The chemical problem at this site was how to grip a surface crowded with charges of both signs. Arginines, lysines and aspartates, many of them on loops, are already well served by water, so a binder has to repay the cost of any water it displaces. The target was the periplasmic component of a putative ABC-type amino acid transport protein from the Rhizobium/Agrobacterium group.

Target sequence: MKIAVPLLASLCLTAGAHAQQPIVFSTESYPPFSYQEPGGSYRGVGIDQVEIIMRDVGTPYTLEIMPWARAIAVAETQPMHCVFAAARTPEREPRFKWVVPLFIDRSILVRHAGSKVAAATLDEAKQYTTGTHRADYTEGLLKSFGFPKIDLSADVDTTLRKLLQDRIDMMPMSEGVYQKLKADGTPIEKVMLFSEQHLGIACNLDVPDELIVRMQAGLDRIIKDGVQNAILKRYGIDELQ

The starting design was a helical minibinder of 64 residues: EEYEFNEDMTIEELAKLQVKLLKLRKKGINPEQYEKFQDFMFENFGDEIENEVNELVFKYLKED

Predicted complex (target, then binder):
Amino acid sequence: MKIAVPLLASLCLTAGAHAQQPIVFSTESYPPFSYQEPGGSYRGVGIDQVEIIMRDVGTPYTLEIMPWARAIAVAETQPMHCVFAAARTPEREPRFKWVVPLFIDRSILVRHAGSKVAAATLDEAKQYTTGTHRADYTEGLLKSFGFPKIDLSADVDTTLRKLLQDRIDMMPMSEGVYQKLKADGTPIEKVMLFSEQHLGIACNLDVPDELIVRMQAGLDRIIKDGVQNAILKRYGIDELQ
Amino acid sequence: EEYEFNEDMTIEELAKLQVKLLKLRKKGINPEQYEKFQDFMFENFGDEIENEVNELVFKYLKED
Repeated sequence: MKIAVPLLASLCLTAGAHAQQPIVFSTESYPPFSYQEPGGSYRGVGIDQVEIIMRDVGTPYTLEIMPWARAIAVAETQPMHCVFAAARTPEREPRFKWVVPLFIDRSILVRHAGSKVAAATLDEAKQYTTGTHRADYTEGLLKSFGFPKIDLSADVDTTLRKLLQDRIDMMPMSEGVYQKLKADGTPIEKVMLFSEQHLGIACNLDVPDELIVRMQAGLDRIIKDGVQNAILKRYGIDELQ
Repeated sequence: EEYEFNEDMTIEELAKLQVKLLKLRKKGINPEQYEKFQDFMFENFGDEIENEVNELVFKYLKED
């Protein structure tokens, strides 16, 4: 005679209905979009939006800052993982489920102030060494346009330090970040517009569509209510509209 | 000018080589070698070691 497992114990296990895998969010360090403060708290334009959206959704989640190449790789390959502040490019479109837009990234090519770098077209820009960080959408764009001299780093901060030490001639940079760095005294100058992309949350294909729809509804609400623009303004970034 | 590199090199050796390759690239001499070295660094050591090497390179270029 099998000893019956108490029906009450089975009901207790099923009563933990939200013992489901939490959504794991990741992104890169790219102030003021996402960064870690002394003491460990995460802050930024992307962080603040995801936290508001997920409070409305009510699903358990975690957030982690890591190198971009790792963040996008785990979101593509690991169940219940999402990366945010990802450009929704045609190449990436079928690889993820999307919640858009967190913001519009106007990316410009910048130079070290006082350098002789000059280009009015991307074809003219090809003669220079251009640095970016791995798996950023600008890496793919530089390669697809045929830039022969690409310098790769793990993150945007290292790329900027290379620029300021004349190890590279140019780098793509968010125009909002450029304006803030320049106002803070960083010796950089704009060369030309490079690209414009809508950035969002890119989730693994096995994240349930119901969760994607609820996240999108949360994002749409903070856009409609002006909360997104208030967040952008808090961090000194131009409003989306 | 071609330089050999392998995964047994120390962080200091890698940084000194990177300085040499950067100087050659600035002169337009064999710039593809620098790109191959970057790929080698990432593929064999990952971001953490690459960043340590970069810190030494930042120091060496500042000193000269």

All structures here were predicted, and all outcomes were computed from their interfaces rather than measured. Each round mutated the binder's parent sequence, meaning the best design up to that point, and was judged against it.

## Round 1: I11L

The binder's I11, in helix 1, had no consistent contact with the target. Swapping it for leucine gave a better predicted binder, which became the parent sequence. L11 made no lasting contact either, so the interface offered no explanation for the gain.

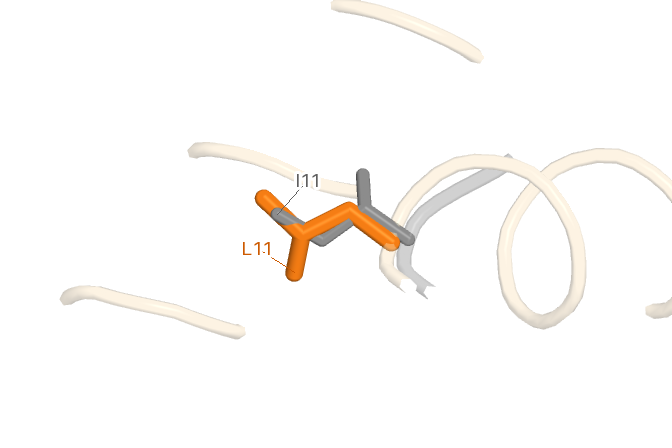
I11L, with the old side chain gray and the new one orange; target residues, blue in these close-ups, are too distant to appear here. Throughout, dashed lines are the polar contacts of just the one model drawn; some don't hold up in repeat predictions, and the text doesn't count them.

## Round 2: L61W

L61, in helix 3, rested against target Q165 and R167. With tryptophan there, the design was a poorer predicted binder, and leucine stayed. The complex could not be modelled with confidence, perhaps because the indole was too bulky for the space.

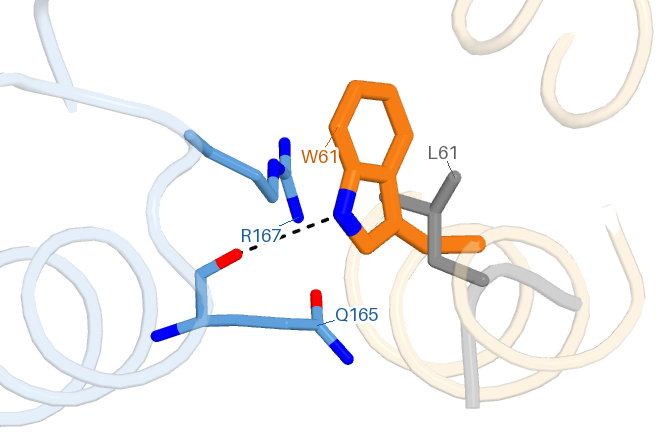
L61W beside target Q165 and R167.

## Round 3: E50T, V57H and F58D

In helix 3, E50 formed a salt bridge with target R134, and V57 grazed target R167. F58 lay across target T158, R161, K162 and R167, with a backbone hydrogen bond to target Q165. The triple mutant was a poorer predicted binder and was dropped. It had no reliable placement on the target. Losing the salt bridge or the aromatic cover could have been responsible, but this round could not separate the mutations.

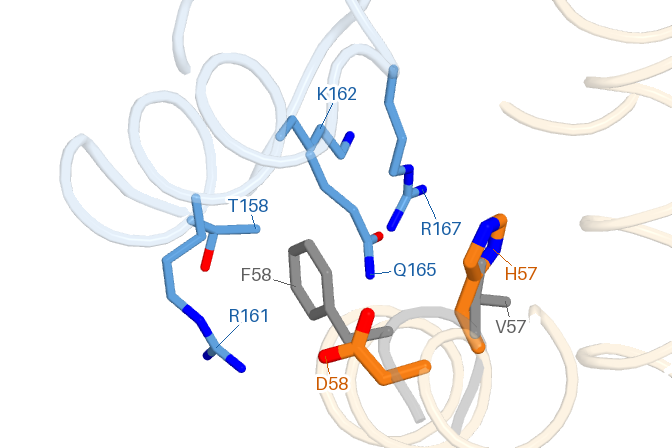
F58D and V57H laid onto the parent's pose, near target T158, R161, K162, Q165 and R167.

## Round 4: E50G

This time E50, the partner of target R134, changed alone. Glycine made the design a far poorer predicted binder, so glutamate remained. No convincing bound arrangement emerged. Glycine removes the charge and also tends to loosen a helix, and either effect may have contributed.

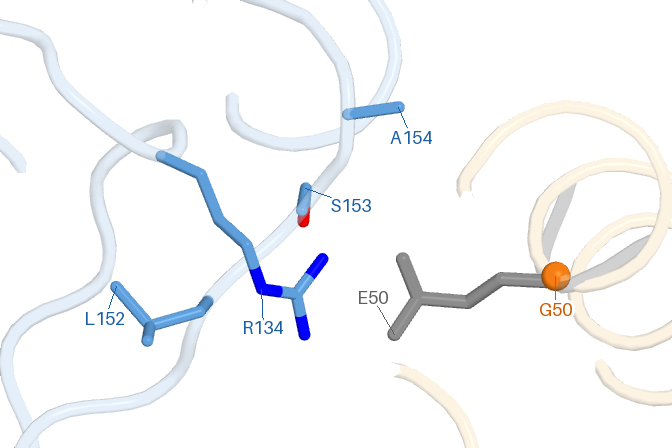
E50G laid onto the parent's pose, with target R134, L152, S153 and A154.

## Round 5: L22Y

L22, in helix 1, leaned on target R167. The tyrosine variant was a better predicted binder and was carried forward. Y22 still lay against that arginine and added a hydrogen bond to the backbone of target D166. A flat ring with a polar tip plausibly suited this loop better than a purely greasy side chain.

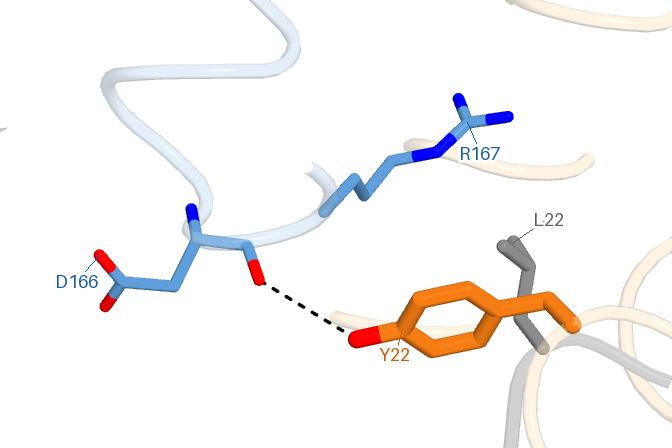
L22Y next to target D166 and R167.

## Round 6: N54E

N54, in helix 3, made a hydrogen bond to target R167. Glutamate here produced a far better predicted binder, the new parent sequence.

E54 formed salt bridges with target K162 and R167, so the likely benefit was a longer, negatively charged side chain within reach of both positive groups. Elsewhere, binder D39 gained a salt bridge with target R134, and binder Q38 traded its packing against target D151 and L152 for a hydrogen bond to that aspartate. Binder V57 stopped packing against target R167.

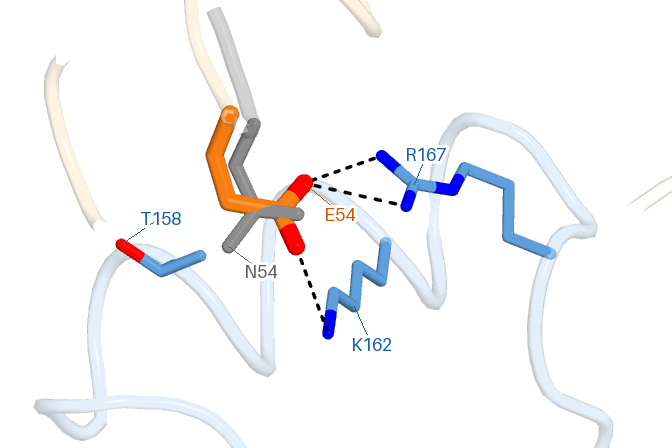
N54E among target T158, K162 and R167.

## Round 7: Q18Y, N51F and D64E

Q18, in helix 1, only brushed target R167. N51, in helix 3, hydrogen-bonded to target D155 and T158, while the terminal D64 had no stable contact. Together the mutations gave a better predicted binder, and all three were kept.

Y18 hydrogen-bonded to target K162, F51 settled against target P67, A154 and D155, and E64 remained unengaged. New packing appeared between binder Y34, Q38 and F58 and target D151, L152 and R167, respectively, although F58 lost its backbone hydrogen bond to target Q165. The new rings may have filled out the interface, but no mutation was tested alone.

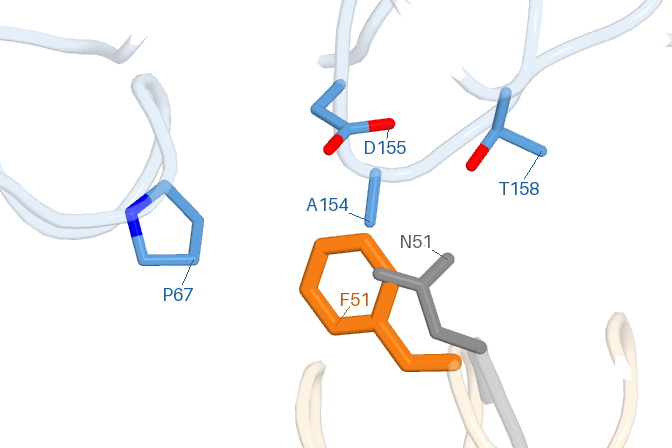
N51F with target P67, A154, D155 and T158.

## Round 8: E50D

E50 still paired with target R134, and aspartate offered the same charge on a side chain one carbon shorter. The result was a far poorer predicted binder, which was discarded. D50 lost the salt bridge and merely skimmed target A154, and binder Y18 lost its hydrogen bond to target K162. Evidently charge was not enough, and the position seemed to need glutamate's reach too.

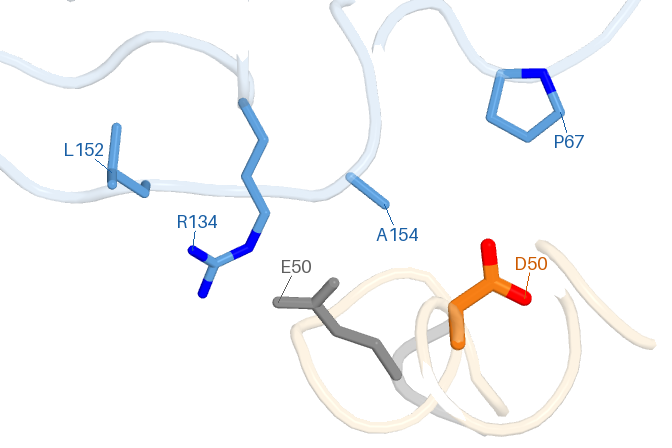
E50D near target P67, R134, L152 and A154.

## Round 9: F42D, D47Q and L61T

F42, in helix 2, covered target A69 and R134. In helix 3, D47 touched target P67 and formed a salt bridge with target R70, while L61 lay against target R167. This combination was a far poorer predicted binder, leaving the parent sequence unchanged. Its position on the target was uncertain. Removing hydrophobic surface and a charge together may have cost too much, though the share of each was unclear.

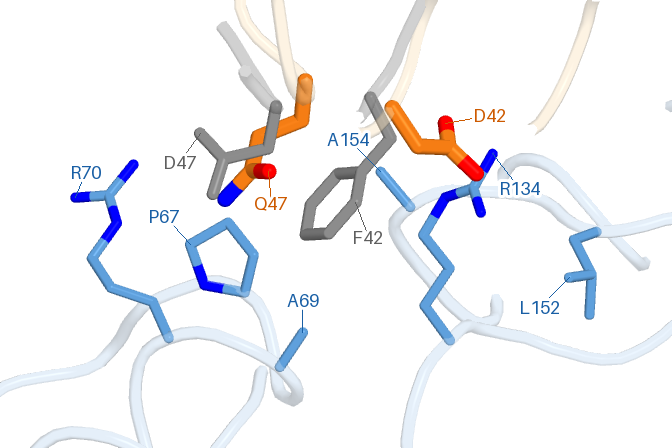
D47Q and F42D laid onto the parent's pose, near target P67, A69, R70 and R134.

## Round 10: E50W

Tryptophan put a large neutral ring where E50 had met target R134. The variant was rejected as a far poorer predicted binder. It yielded no trustworthy complex. Although tryptophan can stack on arginine, that apparently could not replace a well-placed carboxylate.

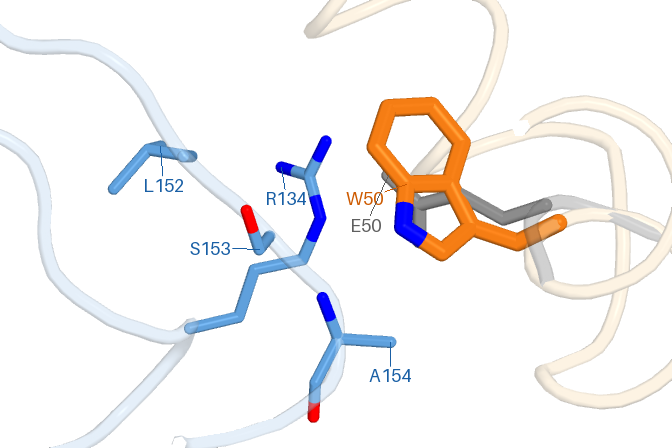
E50W laid onto the parent's pose, with target R134, L152, S153 and A154.

## Round 11: F42R, E50N and L61E

In the parent sequence, F42 sat against target A69 and R134, E50 paired with the same arginine, and L61 contacted target R167. Changing all three gave a far poorer predicted binder, and none was retained. No binding mode was clearly favored. One possible reason was that target R134 lost an acidic partner while gaining a positive neighbor, but the mutations were confounded.

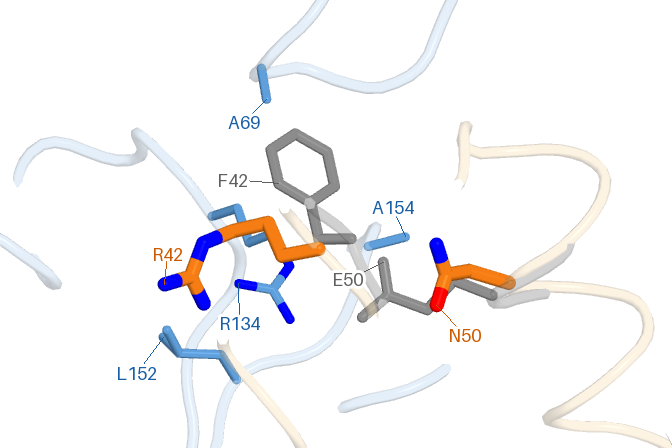
F42R and E50N laid onto the parent's pose, near target A69, R134, L152 and A154.

## Round 12: D47M

D47 lay against target P67 and paired with target R70. Methionine made a far poorer predicted binder, so aspartate stayed. M47 packed against target P67 and A154, but the salt bridge was gone, suggesting that the added nonpolar contact was worth less than the charge pair.

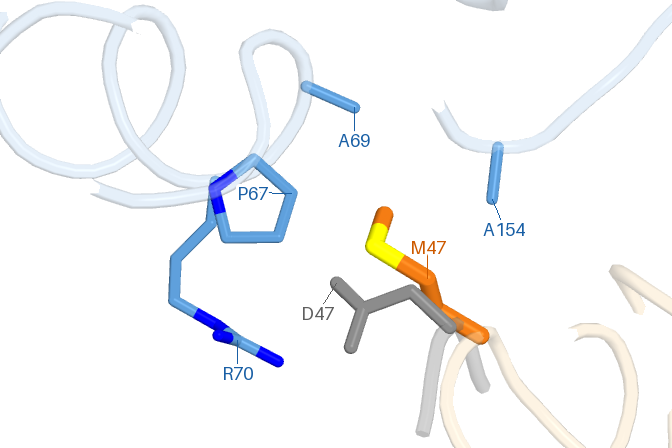
D47M with target P67, A69, R70 and A154.

## Round 13: Y18F, Y34I and Q38M

Y18 hydrogen-bonded to target K162. In helix 2, Y34 both touched and hydrogen-bonded to target D151. Q38 hydrogen-bonded to that aspartate and to the backbone of target L152, packed against that leucine, and made a backbone hydrogen bond to target R134.

The more hydrophobic trio was a far poorer predicted binder and was set aside. It could not be placed reliably. None of the new side chains could reproduce the old hydrogen bonds, which probably mattered, although no single mutation could be blamed.

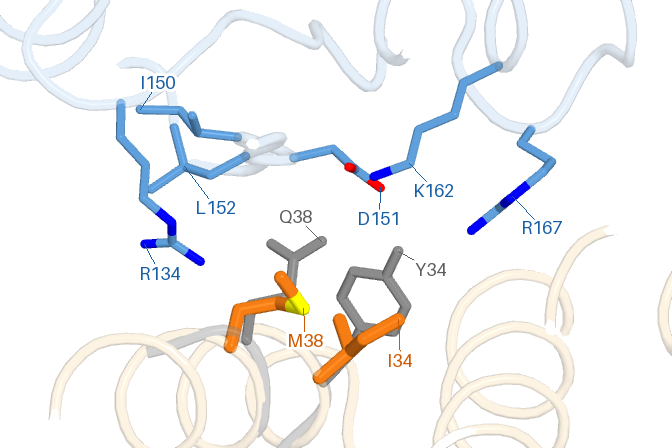
Q38M and Y34I laid onto the parent's pose, near target R134, I150, D151 and L152.

## Round 14: F58D

F58 spread over target T158, R161, K162, Q165 and R167. With aspartate as the only change, the design was a poorer predicted binder, and phenylalanine was kept. D58 did form salt bridges with target R161 and R167. Arginine and lysine also have long hydrocarbon stems, and covering them with a ring seemed more valuable here than pairing with their charges.

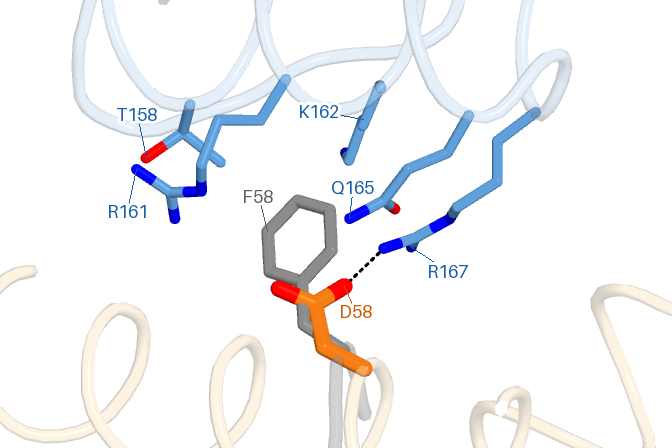
F58D among target T158, R161, K162, Q165 and R167.

## Round 15: D47W

D47, with its contact to target P67 and salt bridge to target R70, was now replaced by tryptophan. A far poorer predicted binder resulted, and the parent sequence stood. W47 kept only the proline contact. As with methionine, the missing charge pair was the likeliest cause.

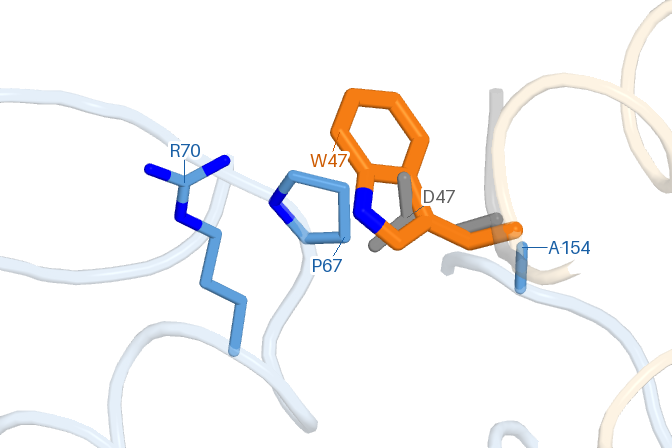
D47W beside target P67, R70 and A154.

## Round 16: L61Q

L61 rested on target R167, and glutamine brought a polar side chain of similar size. This was a far poorer predicted binder and was not adopted. Q61 still touched that arginine, but binder F58 no longer did, and binder D39 lost its salt bridge with target R134. Together with the tryptophan result, this suggested a need for a medium-sized hydrophobic residue that helps seat its neighbors.

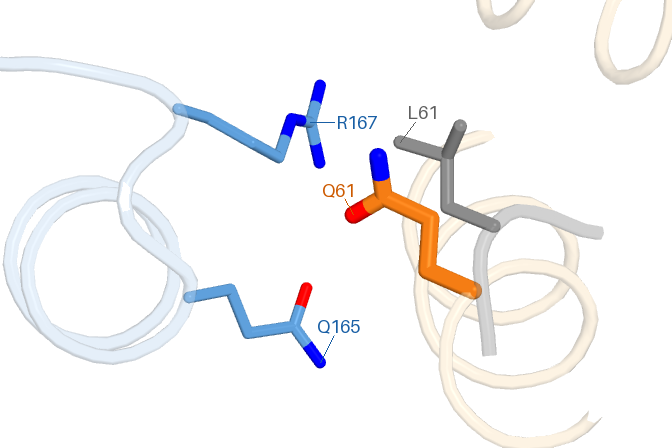
L61Q beside target Q165 and R167.

## Round 17: Y22Q

By now Y22 lay against target R167 without its earlier hydrogen bond. Glutamine gave a comparable predicted binder, so tyrosine stayed. Q22 kept the packing and hydrogen-bonded to the side chain and backbone of target R167, while binder K26 hydrogen-bonded to the backbone of target D166. These polar contacts may simply have offset the loss of the ring.

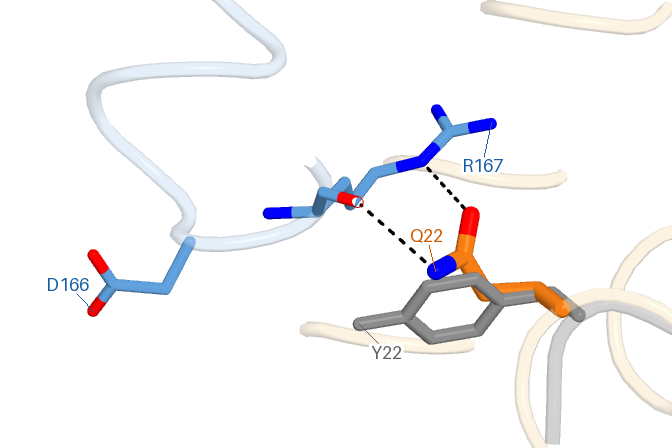
Y22Q next to target D166 and R167.

## Round 18: R25K

R25, in helix 1, formed a salt bridge with target D151 and a hydrogen bond to the backbone of target R167. Lysine made a far poorer predicted binder, and arginine was retained.

K25 lost both interactions and only grazed target T129. The binder shifted, losing the Y18 hydrogen bond to target K162, the Q38 packing against target L152 and the D39 salt bridge with target R134. Arginine's broad guanidinium group probably spanned partners that lysine's single amine could not.

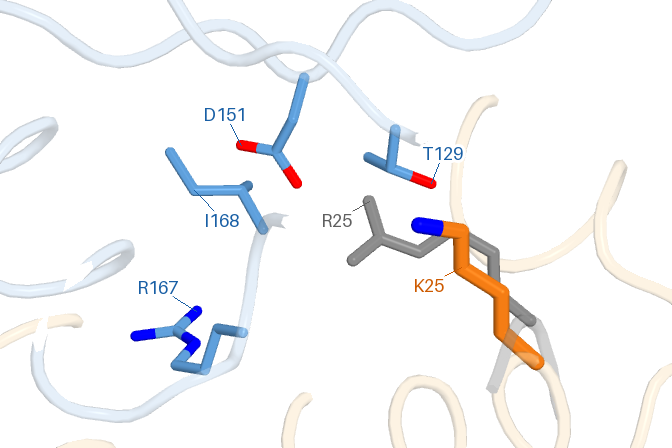
R25K with target T129, D151, R167 and I168.

## What the predictions favor

The best design came from round 7 and carried I11L, Q18Y, L22Y, N51F, N54E and D64E. It was a far better predicted binder than the start, with a confidently modelled interface.

Final sequence: EEYEFNEDMTLEELAKLYVKLYKLRKKGINPEQYEKFQDFMFENFGDEIEFEVEELVFKYLKEE

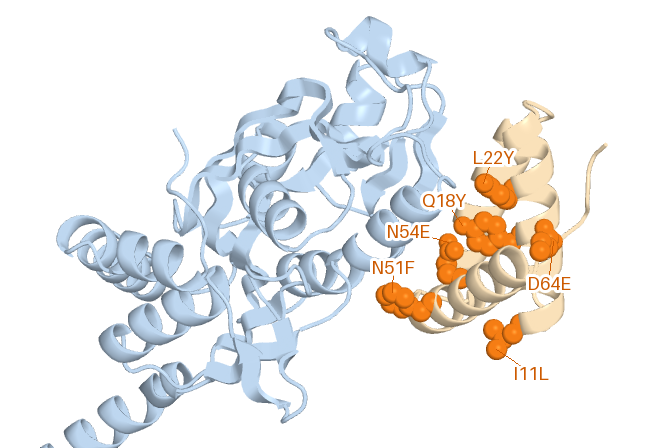
The final complex, with the target pale blue, the binder pale orange and side chains that differ from the start as orange spheres.

The predictions favor acids positioned to reach the target's basic residues: binder E50 for target R134, D47 for target R70, and E54 for target K162 and R167. Binder D39 and E55 also paired with target R134 and R161, respectively, but were never varied. Around target D151, the preference is for arginine at binder position 25, apparently supported by hydrogen bonds from binder Y34 and Q38, which were tested only in a group.

Alongside the charge pairs, the models favor nonpolar cover on the target's long side chains, from phenylalanine at binder position 58 and leucine at 61. Binder Y18, F42 and F51 also lined the interface, though their individual value was not isolated. Position 22 accepted either tyrosine or glutamine against target R167.

The changes to avoid, by these predictions, are shortening or neutralizing binder E50, replacing D47 with a hydrophobic residue, putting a bulky or polar residue at 61, and stripping the polar groups from 18, 34 and 38 together. Matching charge alone is a poor guide: E50D and R25K kept their charges and F58D made new salt bridges, yet all lost ground as predicted binders.